Side-chain substitutions in a nanobody against an SsgA family regulator

The target was an SsgA family sporulation/cell division regulator from Micrococcales: MNQDTYDVTTVIHAHLILSDSTTTDVAIELGYRASDPFAIHAEFVCGDSTTTWLLARDLFDQGLVSDQDSAAGDGDVHIWRDEDLDYLLLSLTGALGTALLAAPAEPLERFMDETHVRVPVGMESDRFDSALDAFVASILTT

The starting binder was a 113-residue nanobody (VHH): QVQLQESGGGLVQPGGSLRLSCAASGTSFRLAIAGWYRQAPGKERELVASIVADGTTKYAESVEGRFTISRDNVKNTLYLQMNSLKPEDTAMYYCRDAISNSWGQGTQVTVSS

Predicted starting complex, target first:
Amino acid sequence: MNQDTYDVTTVIHAHLILSDSTTTDVAIELGYRASDPFAIHAEFVCGDSTTTWLLARDLFDQGLVSDQDSAAGDGDVHIWRDEDLDYLLLSLTGALGTALLAAPAEPLERFMDETHVRVPVGMESDRFDSALDAFVASILTT
Amino acid sequence: QVQLQESGGGLVQPGGSLRLSCAASGTSFRLAIAGWYRQAPGKERELVASIVADGTTKYAESVEGRFTISRDNVKNTLYLQMNSLKPEDTAMYYCRDAISNSWGQGTQVTVSS
Repeated sequence: MNQDTYDVTTVIHAHLILSDSTTTDVAIELGYRASDPFAIHAEFVCGDSTTTWLLARDLFDQGLVSDQDSAAGDGDVHIWRDEDLDYLLLSLTGALGTALLAAPAEPLERFMDETHVRVPVGMESDRFDSALDAFVASILTT
Repeated sequence: QVQLQESGGGLVQPGGSLRLSCAASGTSFRLAIAGWYRQAPGKERELVASIVADGTTKYAESVEGRFTISRDNVKNTLYLQMNSLKPEDTAMYYCRDAISNSWGQGTQVTVSS
């Protein structure tokens, strides 16, 4: 993760669990910036392979308070927390099957708290609206 | 679906030891995140010990230092080594696979003189 690009970053050490019970280590590199306040940049690193996802900040917030029966998300991505073991679970469904990632919830909680310090929930649109207003003003004065 | 079968319970005197086993079978996500729970008569079921995929363990304060959870990934078996048993440890003990949210039928541990 390029630290110079993001306001908040972390690395979460997760386990990729496939439906055949094979497991392997995955690093989840998370990044957040106030200029893109609705989104979390997630880079999944497994060995030499990487993939990058742009995921809603609210998906992670909801996933941290959801159990398996009420998992956050829809379609191909679901997130929930095992209350007893304090683990975050992410289910990713693709053409080749379903992958399950498991990670400690606490590092994600800290990361999400830091993003909320930068841009509180509910204040995301104020940043966008201010930039739009400045742009409109600039074109009206030229 | 994951199926879980506990064994190894029984009657033991205070200060004794038991080793519980939980054999997992099925086709998906077996015991990668798992735990032992117990339920004494008239009480809520409580988490006793847990183990996650990287081998990190956690224990209830009441059993710390006396119980040890472990997992054999080859045999798909979860273990609970219980040492220095006390009458307060008397309960039905359950194995749980957290990913499938599957539970075993339980094995009774009774600690009595």

Numbering runs sequentially along each chain and follows no antibody scheme. All structures and changes in binding here were computed, not measured.

The site was a patch of target strands and neighbouring loops. In the starting model, binder Phe29, Ala32 and Ile99 covered a hydrophobic surface formed by target Ile17, Leu18 and Leu100. Binder Ile33, Leu47 and CDR2 lay over target Leu85, Tyr87 and His15. Binder Arg96 formed salt bridges with target Asp82 and Asp84, and binder Tyr37 hydrogen-bonded to the latter. Each mutant was built on the template, meaning the best design so far, which was replaced only when predicted binding improved.

1. The likely effect of Phe29→Tyr in CDR1 was that binding got neither stronger nor weaker. The ring still lay against target Ile17, Leu18 and Leu100 and now reached Ser19, while a backbone hydrogen bond to target Ser21 was lost. Either aromatic ring seemed able to cover this patch, and Phe29 stayed.

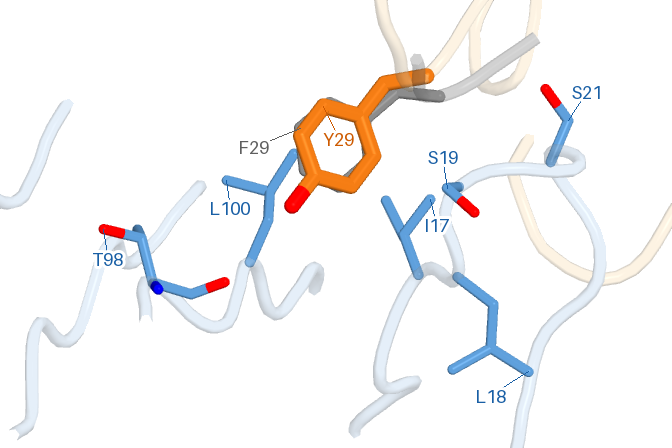
Phe29→Tyr, with the old side chain gray, the new one orange, and target residues including Ile17, Leu18 and Leu100 blue. Throughout, dashed lines are the polar contacts of just the one model drawn; the text goes by what most predictions agree on, which may be fewer bonds.

2. Ser50→Phe in CDR2 was modelled next, and it appeared to impair binding. Serine had only grazed target Leu85, whereas phenylalanine pressed against it, and binder Ile33 lost its own contact with that leucine. The bulky ring may have displaced packing that was already useful.

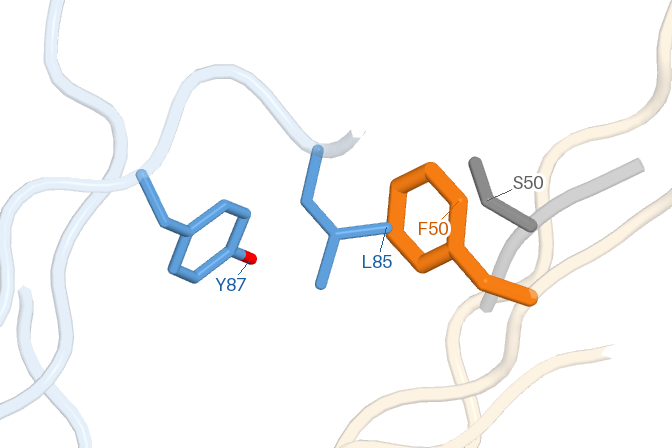
Ser50→Phe beside target Leu85 and Tyr87.

3. The predicted affinity with Arg30→Asn in CDR1 roughly equalled that of the template. Asparagine sat more closely against target Ser21 than arginine had, to no evident benefit. The positive charge therefore seemed dispensable, although the template kept Arg30.

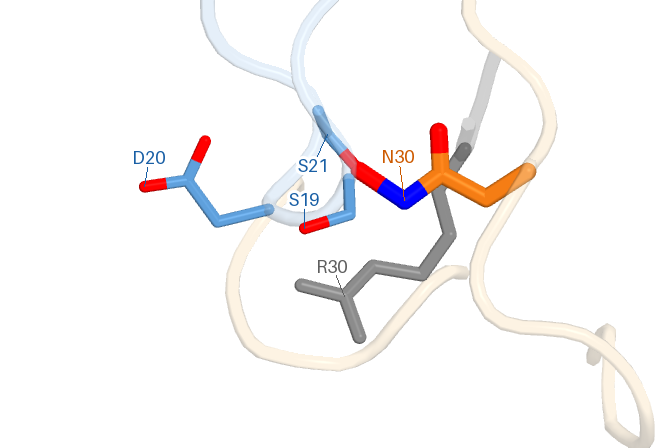
Arg30→Asn near target Ser19, Asp20 and Ser21.

4. The Ala53→Gly mutant in CDR2, modelled with the target, was seemingly a stronger binder and became the template. Alanine had rested on target His15, while glycine only brushed Thr23. Binder Val52 now met His15 and binder Phe29 reached target Thr98, although binder Asp54 drew away from His15 and binder Ile33 from target Leu85. Removing the methyl group may have let the loops settle more favourably.

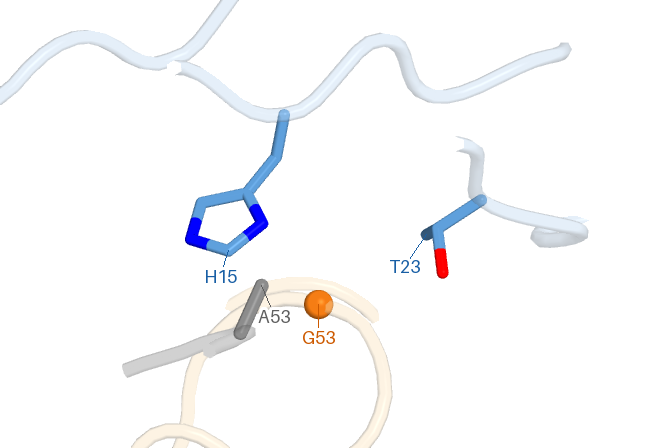
Ala53→Gly with target His15 and Thr23.

5. The expected effect of Phe29→Tyr on this new template was that binding stayed about the same. Tyrosine preserved the packing on target Ile17, Leu18, Ser19 and Leu100 and the backbone hydrogen bond with Ser19, but lost Thr98. The extra hydroxyl apparently offered nothing in either background.

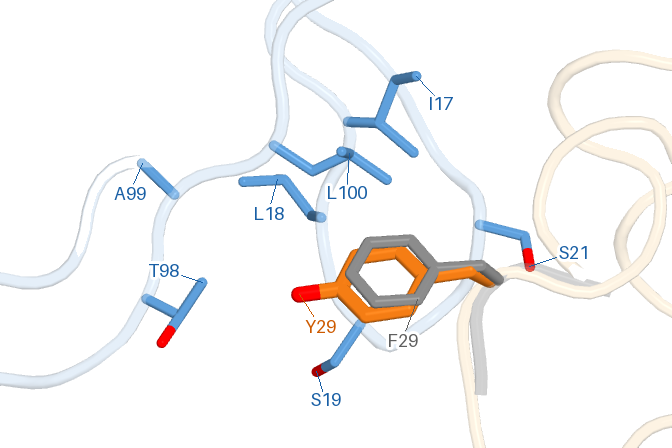
Phe29→Tyr among target Ile17, Leu18, Ser19, Thr98 and Leu100.

6. Ala32→Ile in CDR1 and Arg96→Tyr in CDR3 were modelled together and appeared to impair binding severely. Isoleucine kept target Ile17 and added Ser21. Tyrosine hydrogen-bonded to target Asp82 and lay against Asp84 and Leu85, but the salt bridges were gone, and binder Phe29 lost its backbone hydrogen bond with target Ser19. Taking a positive charge away from the aspartates was a plausible cause, though neither substitution was tried alone.

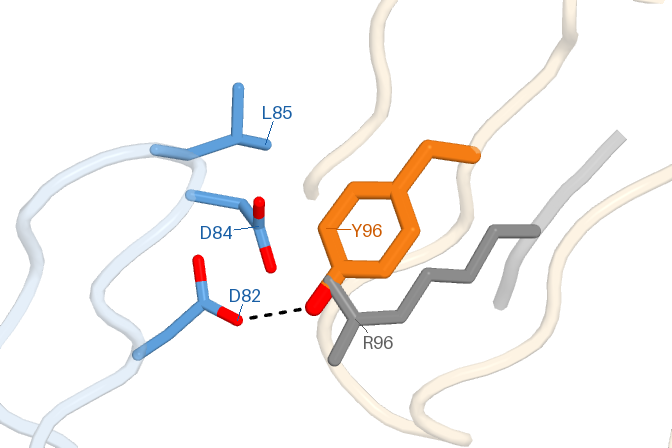
Arg96→Tyr facing target Asp82, Asp84 and Leu85.

7. The computed affinity conferred by Ile33→Val in CDR1 with Asp54→Gly in CDR2 exceeded that of the template, and both were carried forward. Isoleucine had packed against target Ile17 and Leu89, whereas valine made only light contact with these, Leu85 and Ala102. Glycine, like the aspartate before it, skimmed target Thr23, and it also approached His15. CDR1 lost backbone hydrogen bonds to target Ser19 and Ser21, so the contacts did not explain the gain.

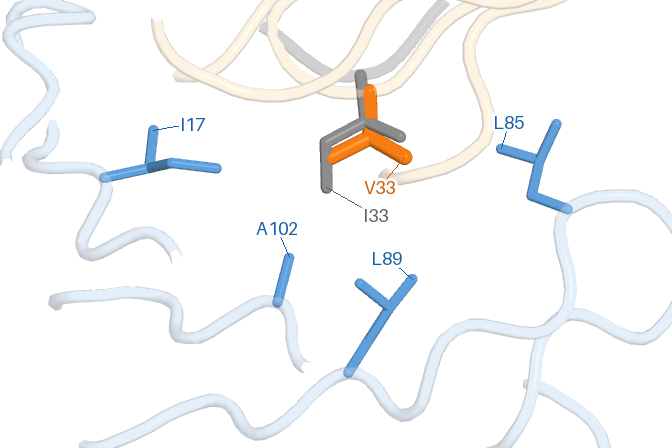
Ile33→Val with target Ile17, Leu85, Leu89 and Ala102.

8. The modelled Ser28→Ile mutant in CDR1 was seemingly no different as a binder. Isoleucine turned a glancing contact with target Ser19 into closer packing. A small polar loop residue probably offered little hydrophobic surface for it to bury.

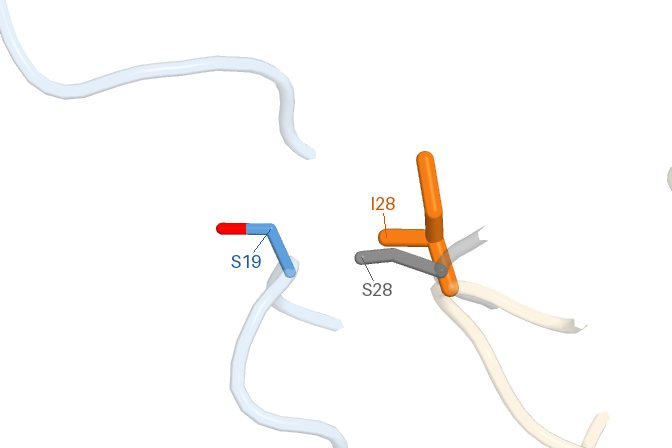
Ser28→Ile next to target Ser19.

9. Ala32→Leu in CDR1 was predicted to make binding neither stronger nor weaker. Leucine retained alanine's contact with target Ile17 and extended to Ser21 and Thr23. Those added partners were polar, which may be why a larger aliphatic side chain earned nothing.

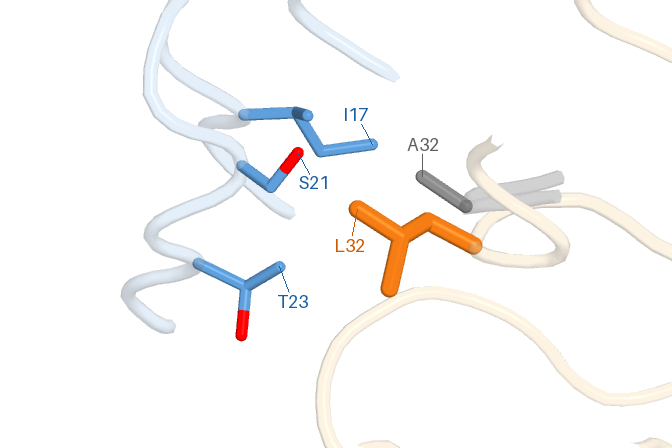
Ala32→Leu alongside target Ile17, Ser21 and Thr23.

10. When Ser28→Phe in CDR1 was modelled, it appeared to leave binding unaffected. The ring leaned on target Ser19, which serine had hardly reached, and the backbone of binder Arg30 regained its hydrogen bond to target Ser21. As with isoleucine, more contact here brought no apparent reward.

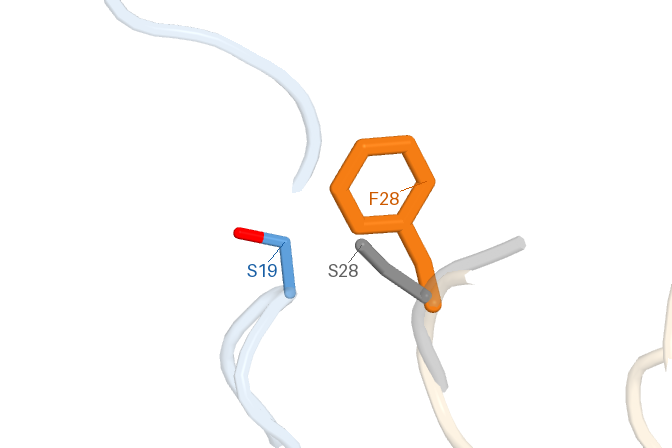
Ser28→Phe next to target Ser19.

11. The predicted affinity with Ser100→Thr in CDR3 matched that of the template. Both side chains merely brushed target Gln68. Backbone hydrogen bonds from CDR1 to target Ser19 and Ser21 reappeared, suggesting that these could come and go with little consequence.

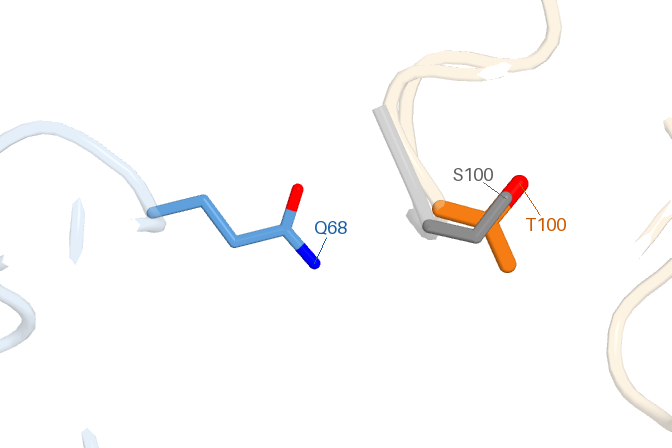
Ser100→Thr near target Gln68.

12. The Val33→Phe mutant in CDR1, modelled in the complex, was seemingly a weaker binder. In place of valine's light contacts, the ring pressed on target Leu85, Tyr87 and Ala102, and binder Val52 came off target His15. As at binder position 50, extra bulk near Leu85 may have disturbed the neighbouring fit.

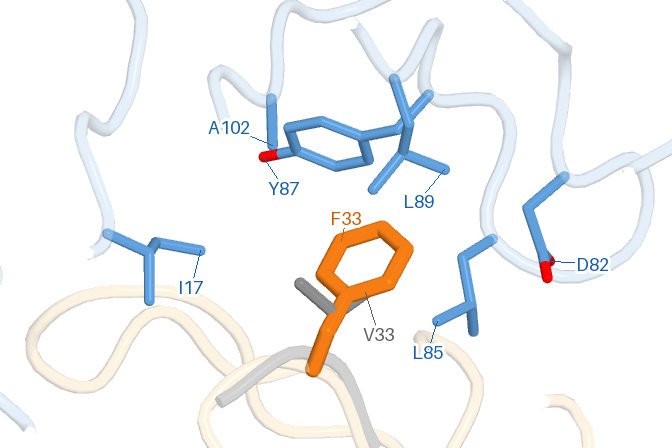
Val33→Phe among target Ile17, Leu85, Tyr87, Leu89 and Ala102.

13. The expected effect of Phe29→Leu in CDR1 plus Ser100→His in CDR3 was that binding got weaker. Phenylalanine had covered target Ile17, Leu18, Ser19 and Leu100, but leucine touched the patch only lightly and missed Leu100. Histidine, like serine, hardly reached target Gln68. Loss of the aromatic ring looked the likelier cause, but the two substitutions were not separated.

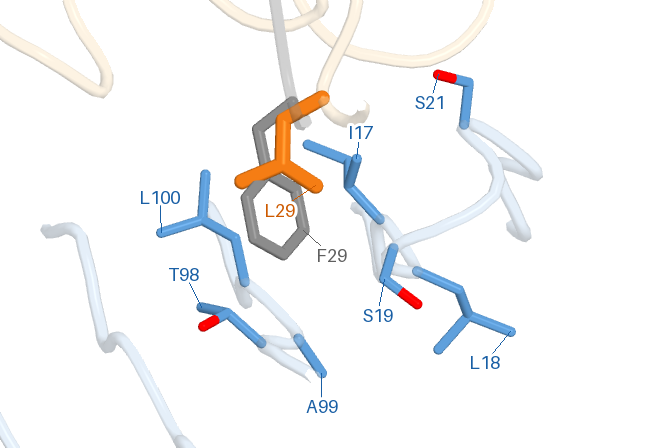
Phe29→Leu with target Ile17, Leu18, Ser19, Thr98 and Leu100.

14. The reversion Gly54→Asp in CDR2 appeared, in the model, to leave binding unaffected. Aspartate hydrogen-bonded to target Thr23, which glycine had only skimmed, but it also came near the like charge of target Asp25, so the effects may have cancelled. This pointed to Val33 as the more probable source of the gain in mutant 7. The template kept Gly54.

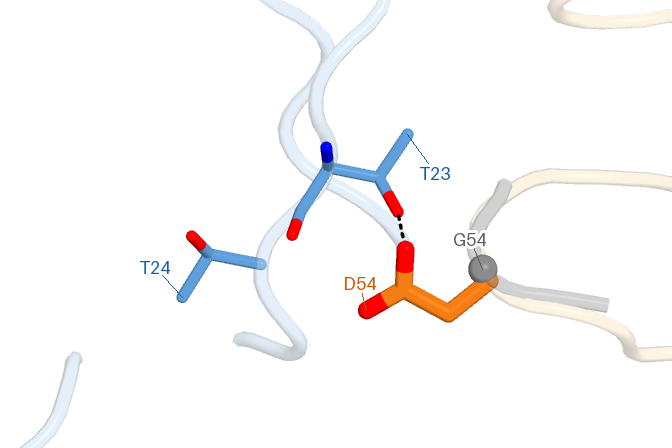
Gly54→Asp beside target Thr23 and Thr24.

15. The computed affinity with Ile99→Ser in CDR3 was about equal to the template's. Serine gave up the packing on target Leu100 but kept the backbone hydrogen bond to target Gln68, which needs no particular side chain. Isoleucine's hydrophobic contact seemed to contribute little, though it stayed in the template.

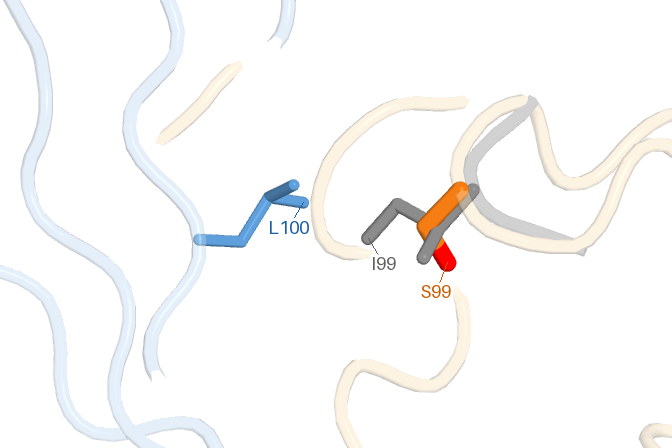
Ile99→Ser with target Leu100.

16. The modelled Arg30→Gly mutant in CDR1 was seemingly a stronger binder and became the template. Arginine had scarcely touched target Ser21, whereas glycine's backbone hydrogen-bonded to it. That bond had appeared without benefit in mutants 10 and 11, so it was unlikely to be the whole explanation. Since asparagine had made no difference in an earlier background, glycine's backbone freedom may have mattered more than removal of the charge.

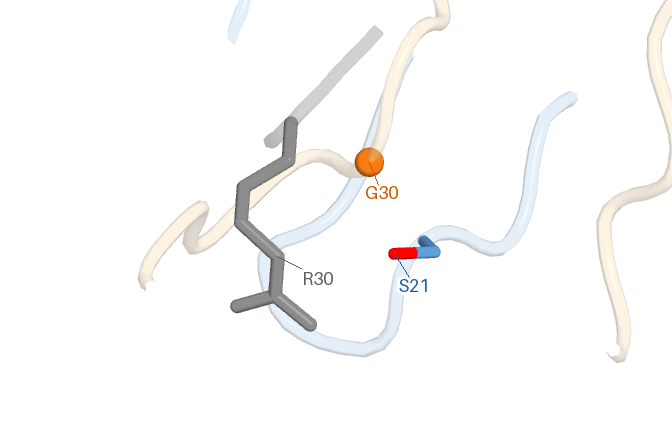
Arg30→Gly beside target Ser21.

17. The likely effect of Thr56→Val in CDR2 was no real change in binding. Both residues made only slight contact with target His15 and Tyr87. Exchanging a hydroxyl for a methyl group presumably mattered little this far out on the interface.

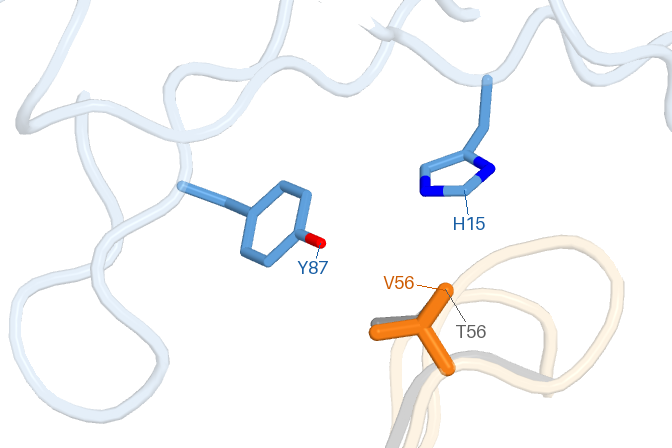
Thr56→Val near target His15 and Tyr87.

18. Asn101→Arg in CDR3 was modelled and appeared to impair binding. Arginine lay against target Gln68, which asparagine had just brushed, and formed a salt bridge with target Asp69. However, binder Arg96 lost its salt bridge with target Asp84. The new ion pair may have come at the price of a more valuable one.

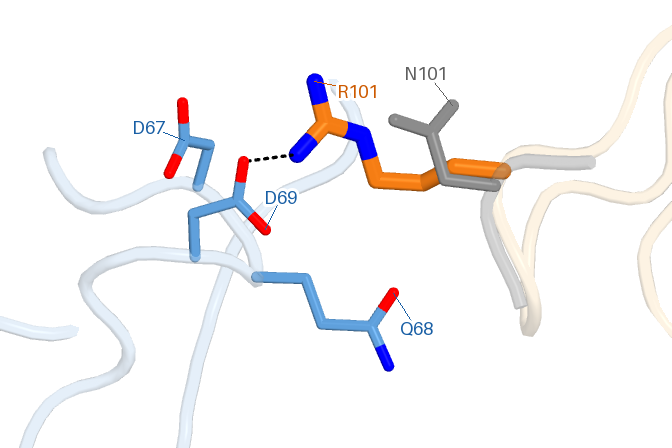
Asn101→Arg with target Asp67, Gln68 and Asp69.

The best design overall was mutant 16, which carried Arg30→Gly, Ile33→Val, Ala53→Gly and Asp54→Gly. It was predicted to bind far better than the starting nanobody, and its interface was modelled with confidence.

Its sequence was: QVQLQESGGGLVQPGGSLRLSCAASGTSFGLAVAGWYRQAPGKERELVASIVGGGTTKYAESVEGRFTISRDNVKNTLYLQMNSLKPEDTAMYYCRDAISNSWGQGTQVTVSS

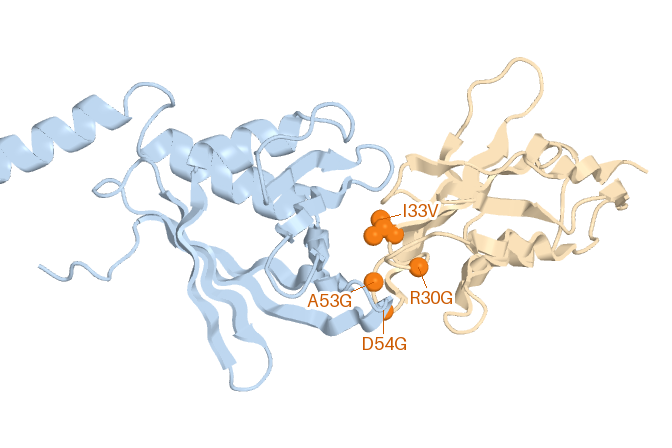
The whole final complex, with the target pale blue, the binder pale orange and the side chains that differ from the start as orange spheres.

For this target, the predictions favoured an aromatic residue at binder position 29, over target Ile17, Leu18 and Leu100, and arginine at binder position 96, paired with target Asp82 and Asp84. Mutants that disrupted either feature fared worse, although other things changed in each of them. Around these, binder Tyr37 hydrogen-bonded to target Asp84, binder Leu47 and Ser50 met target Leu85, and binder Val52 lay on target His15 and Tyr87. Of these supporting residues, only Ser50 was varied.

Elsewhere the predictions favoured small side chains on the binder: glycine at 30 and 53, probably valine at 33, and serine over phenylalanine at 50. Positions 28, 32, 54, 56, 99 and 100 tolerated the single substitutions tried, with no gain from extra bulk. The things to avoid were large rings at 33 or 50 near target Leu85, and new CDR3 charge that cost Arg96 its pairing with the acidic loop.